Scientist: The site on this Lactobacillales PTS EIIA type-4 domain-containing protein mixes greasy side chains with charged groups and exposed backbone. How does a minibinder cover the first while satisfying the rest?

The target is: MAQVILTAHGHLAAEMKASAEMLFGDLPDFHTIDFLAEDGLDSLSEKIYQKMKTLNCPLIIFADLFGGTPFNASCSVVLKHPELEAEIISGMSLPLVLELAAMLKNRPIGEAASALLDLASDSVRLFDKHLKPLETEEEDFS

The starting binder is: DKQVRRIRRLVEENFGDKGLTDMIELIFQGDSEKLDRLIEVLEEGDKEAFLDLFLEKLREYDERNQ

Colleague: Every structure and outcome here is a model's prediction, and none is an experimental measurement. The binder's second helix starts against target F66 and F71. Its fourth helix runs along target N72, S76, L79 and K80, and also reaches L41, D42 and T69.

Scientist: The first variant makes the binder edits I24V, L35I and Q66P. Only the terminal Q66 meets the target, grazing H9 and T69. What happens?

Colleague: It is predicted to bind better and becomes the current lead. Binder P66 rests against target F35, and its backbone hydrogen-bonds to H9 and T69. Proline's rigid ring may settle the tail, though its effect isn't separated from the other edits.

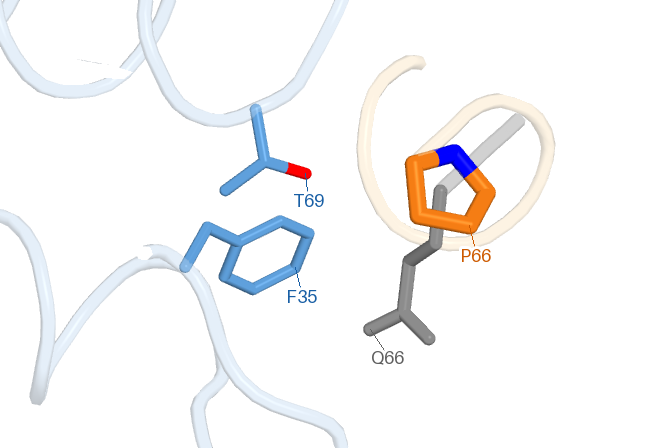
Binder Q66P near target F35 and T69, with the old side chain gray, the new one orange and target residues blue. These views use one predicted model apiece and draw its polar contacts as dashes; only those that persist from model to model count as bonds in the text.

Scientist: What about L58G, in the fourth helix, where the leucine lies against target N72?

Colleague: Computed binding goes down sharply, and the binder can't be placed reliably. Glycine probably both leaves a gap and loosens the helix.

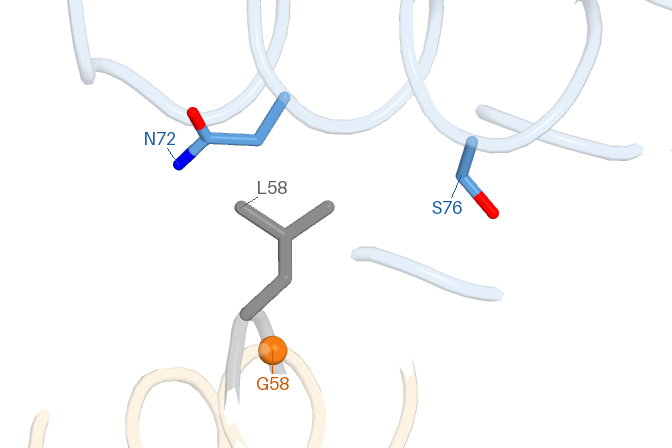
L58G laid onto the earlier design's pose, with target N72 and S76.

Scientist: On that helix, take R59K, D62S and E63D. R59 touches target L41 and pairs with D42, but sits near K80. D62 contacts target L41 and hydrogen-bonds to T69 and N72. E63 has no lasting partner.

Colleague: The calculation favors this variant, so all three edits carry forward. K59 keeps the salt bridge without the close like charge of target K80. S62 retains target L41 and N72, and binder L58 gains target S76. Less repulsion or a smaller, neutral residue at the interface could each explain it.

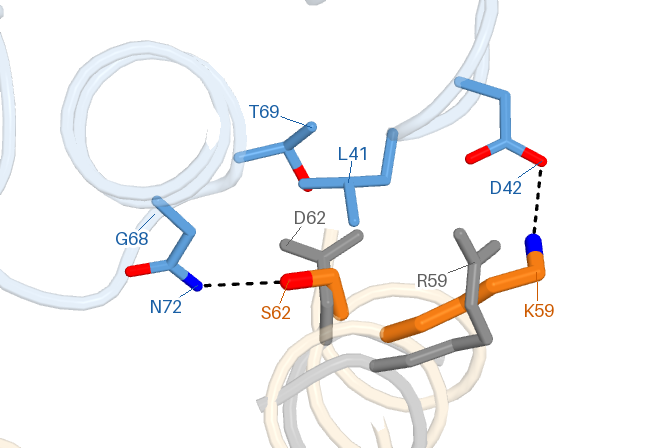
D62S and R59K among target L41, D42, G68, T69 and N72.

Scientist: Suppose M23F, S62R and P66Y come together. M23, in the second helix, lies on target F66 and F71, while S62 bonds to target N72 and P66 meets target H9, F35 and T69.

Colleague: That is predicted to bind far worse, with no dependable bound arrangement. All three side chains grow, so crowding is plausible, but no single edit can be blamed.

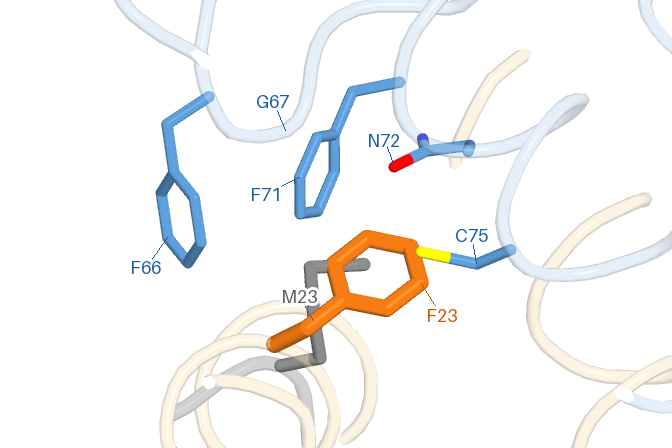
M23F beside target F66, G67, F71, N72 and C75.

Scientist: And K59E alone, replacing the lysine that touches target L41 and pairs with D42?

Colleague: Computed binding goes down. E59 still reaches target L41, but the salt bridge gives way to neighboring negative charges, which likely repel. Binder L55 also loses target L79.

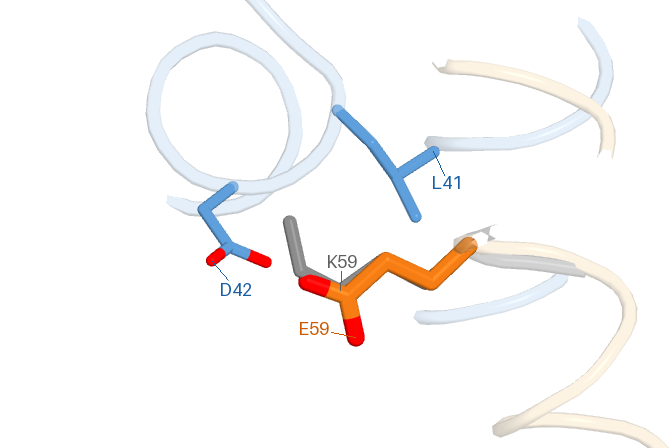
K59E with target L41 and D42.

Scientist: In the current lead, L55 of the fourth helix spans target S76, L79 and K80. How does L55N fare?

Colleague: It is strongly disfavored by the calculation. Asparagine only skims those residues. Although similar in size, its polar amide is presumably a poor match for the target's leucine and the hydrocarbon part of its lysine.

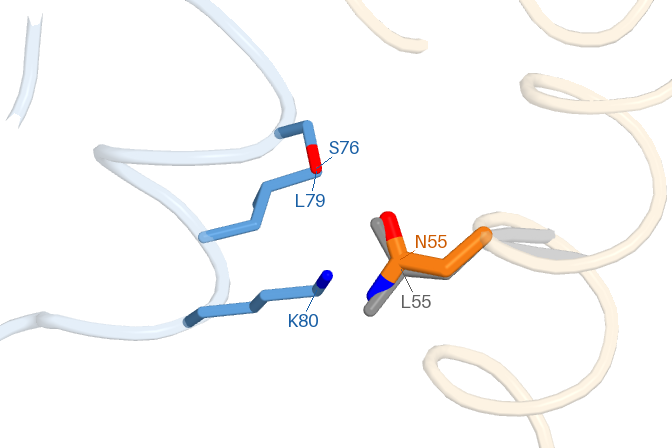
L55N facing target S76, L79 and K80.

Scientist: Consider D22P, L26V and N65Q. D22 and L26 lean on target F66 from the second helix, and N65 in the tail brushes target G67 and T69.

Colleague: Predicted binding is much worse, and the binder's position becomes uncertain. Proline may disturb the helix and valine may fall short of target F66, but these effects can't be untangled.

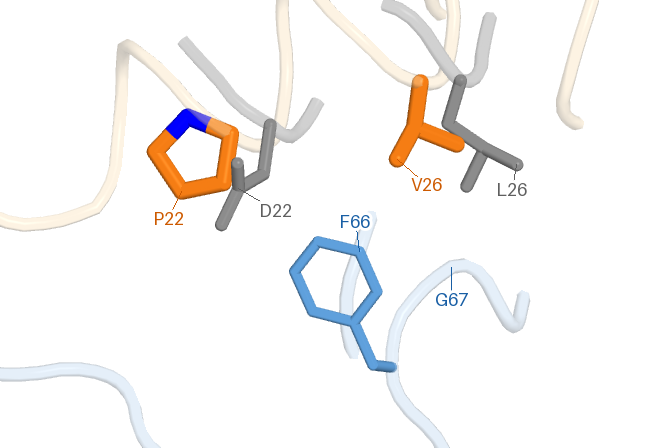
L26V and D22P near target F66 and G67.

Scientist: What of L51F, L58V and Y61D, all in the fourth helix? L51 contacts target L79, L58 contacts target N72 and S76, and Y61 lightly meets target G67 and N72.

Colleague: The calculation heavily disfavors them and finds no convincing placement. Shortening binder position 58 may hurt as it does with glycine, though the added ring or new charge could also contribute.

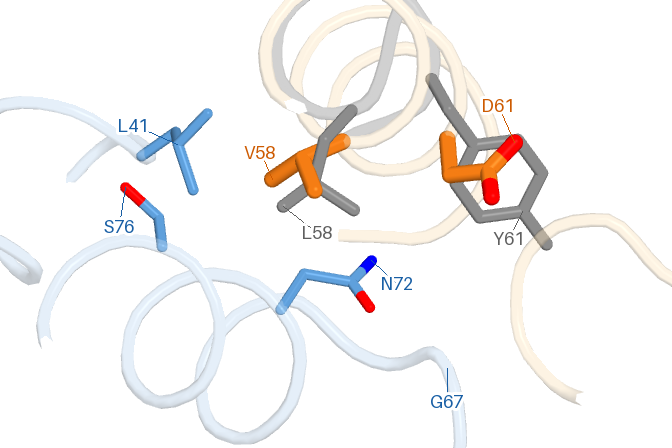
L58V and Y61D with target L41, G67, N72 and S76.

Scientist: K34R changes a third-helix residue with no persistent target contact. What follows?

Colleague: Computed binding is about unchanged, and the current lead stays. Arginine finds no partner either, and keeps the same charge.

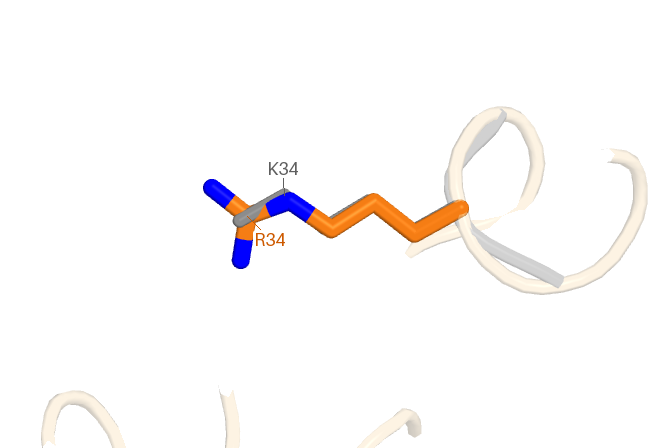
Binder K34R, with no target residue close enough to draw.

Scientist: How about I35L, K59E and D63E? Of these binder residues, only K59 steadily engages the target, at L41 and D42.

Colleague: This variant is predicted to bind worse. E59 again puts a negative charge beside target D42, while the other edits add no contacts. Since K59E is disfavored alone, it is the likely cause.

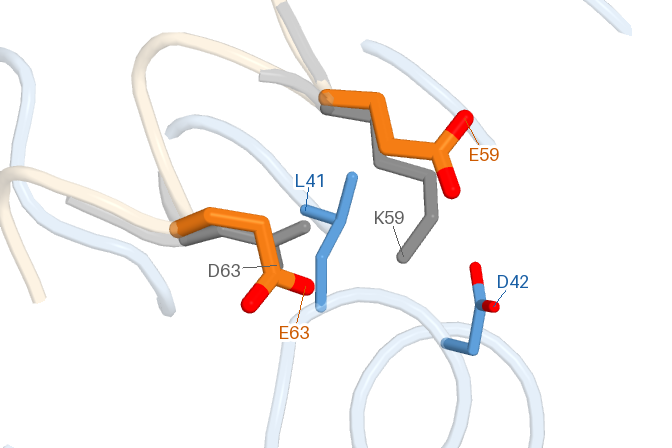
K59E and D63E near target L41 and D42.

Scientist: Then take L26V, L55Y and N65D. On the target, L26 meets F66, L55 covers S76, L79 and K80, and N65 grazes G67 and T69.

Colleague: Computed binding falls steeply, leaving no trustworthy complex to inspect. Tyrosine may be too bulky for the space binder L55 fills, but it isn't tested alone.

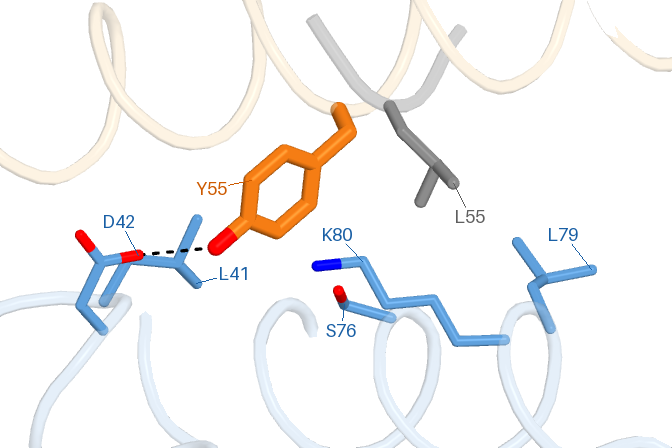
L55Y among target L41, D42, S76, L79 and K80.

Scientist: What do L26E, K59R and P66R do? The old residues contact target F66, target L41 and D42, and target H9, F35 and T69, respectively.

Colleague: They are disfavored by the calculation. R66 keeps the tail's contacts and adds hydrogen bonds to the backbone of target A37 and D39. However, binder E26 and D22 lose target F66, and R59, though still paired with target D42, approaches K80. Those costs may outweigh the extra bonds.

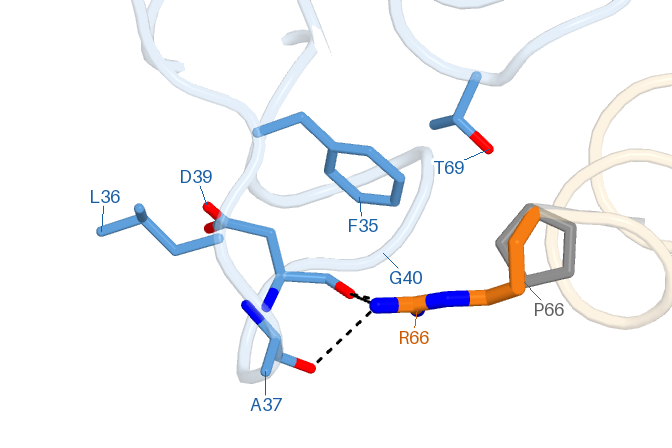
P66R beside target F35, A37, D39 and T69.

Scientist: Binder G19, in the second helix, has only a faint contact with target F66. What does G19V bring?

Colleague: Computed binding goes up, making this the current lead. V19 only brushes target F66 and F71, but elsewhere M23 gains target C75, S62 makes a backbone hydrogen bond with target T69, and D63 bonds to the backbone of target L41. Binder L26 loses target F66. Replacing a flexible glycine may steady the helix and adjust how the binder sits.

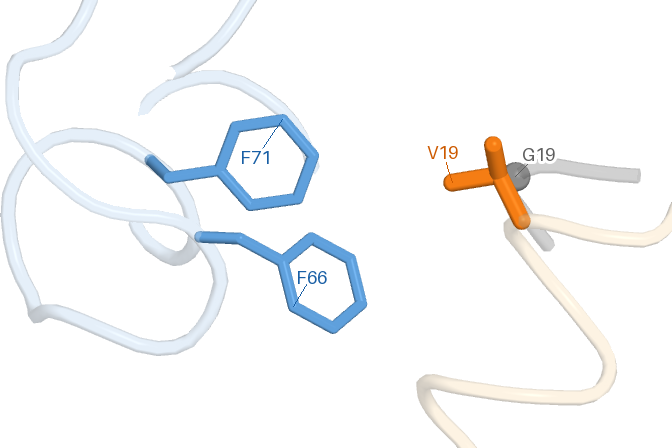
G19V with target F66 and F71.

Scientist: Binder S62 now touches target L41 and bonds to T69 and N72. And S62K?

Colleague: It is predicted to bind far worse, and no reliable docking emerges. Aspartate and serine both fit here, whereas the lysine and arginine variants fare badly, suggesting that a long, positive side chain can't be accommodated.

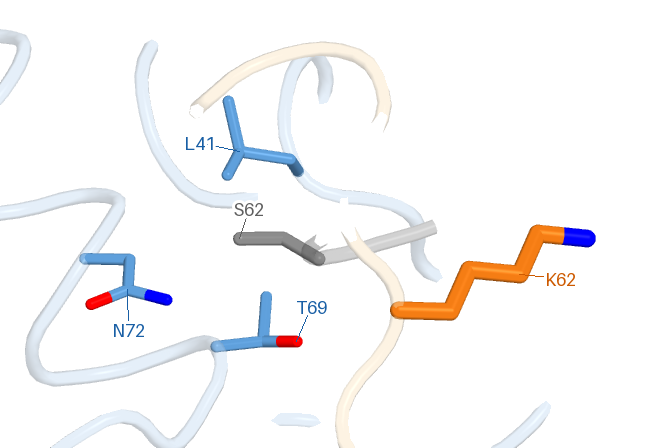
S62K amid target L41, T69 and N72.

Scientist: What about L51Y, where the leucine sits against target L79?

Colleague: The calculation disfavors it. Tyrosine keeps that contact and even hydrogen-bonds to the backbone of target L79, so the contacts don't explain the decline.

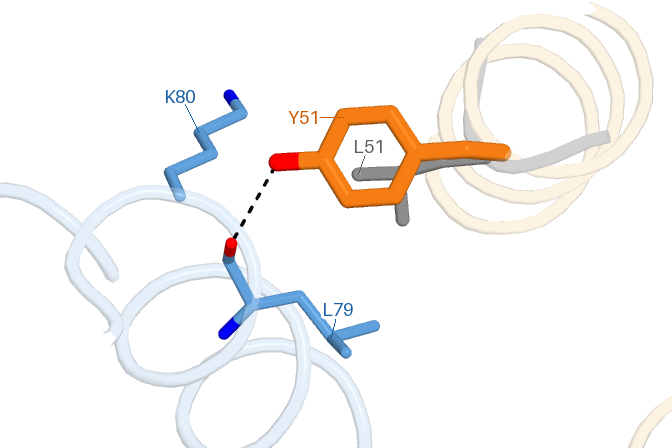
L51Y next to target L79 and K80.

Scientist: Consider M23W, L55K and K59R. M23 lies on target F66, F71 and C75, L55 on target S76, L79 and K80, and K59 on target L41 and D42.

Colleague: Computed binding drops a long way. W23 adds target N72 and L79, but K55 holds no contact, R59 keeps only its salt bridge, and binder S62 and D63 lose their bonds to target T69 and L41. Given L55N, losing that leucine is a reasonable suspect, though tryptophan might also shift the binder.

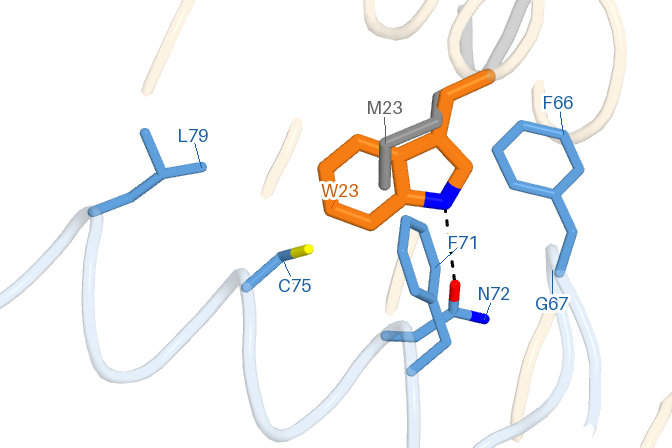
M23W among target F66, F71, N72, C75 and L79.

Scientist: And V19T, L53I and L58Q? V19 skims target F66 and F71, L53 in the fourth helix has no regular partner, and L58 rests on target N72 and S76.

Colleague: This is predicted to bind much worse. T19 settles against target F71 and I53 stays out of contact, while Q58 loses target S76 and binder D22 loses target F66. A preference for leucine at 58 would fit every variant there, although glutamine's effect isn't isolated.

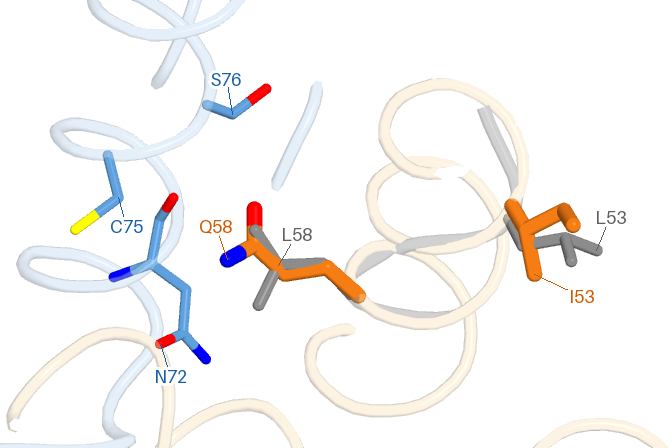
L58Q and L53I with target N72, C75 and S76.

Scientist: Which design comes out best overall?

Colleague: The one carrying G19V, I24V, L35I, R59K, D62S, E63D and Q66P. It is predicted to bind far better than the start, with a confidently modelled interface.

Its sequence is: DKQVRRIRRLVEENFGDKVLTDMVELIFQGDSEKIDRLIEVLEEGDKEAFLDLFLEKLKEYSDRNP

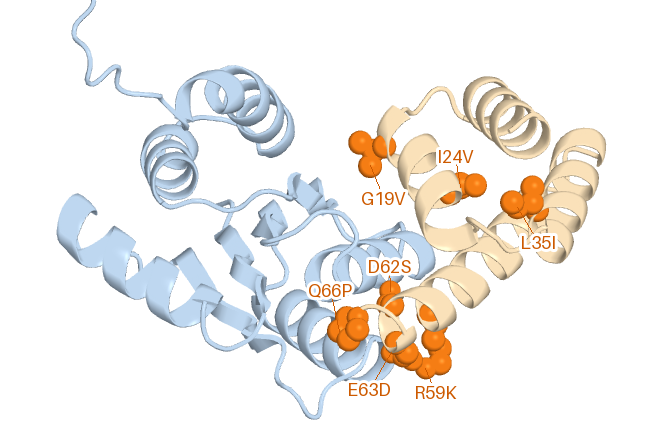
The final complex, with the target pale blue, the binder pale orange and side chains that differ from the start as orange spheres.

Scientist: So what does this target want from a binder?

Colleague: The predictions favor a nonpolar face along the target helix from N72 to K80, supplied by binder L51, F54, L55 and L58. Single edits support the leucines at 55 and 58 most strongly. In the second helix, M23 covers target F66, F71 and C75, D22 also meets target F66, and valine is preferred to glycine at 19.

At the polar end, they favor lysine at binder 59 opposite target D42, and a small hydrogen-bonding residue such as serine at 62. Binder D63 and P66 add hydrogen bonds involving backbone, though neither edit is tested alone.

They argue against a negative charge at binder 59, a long positive side chain at 62, a polar residue at 55, glycine at 58 and tyrosine at 51. Extra contacts alone don't guarantee better predicted binding.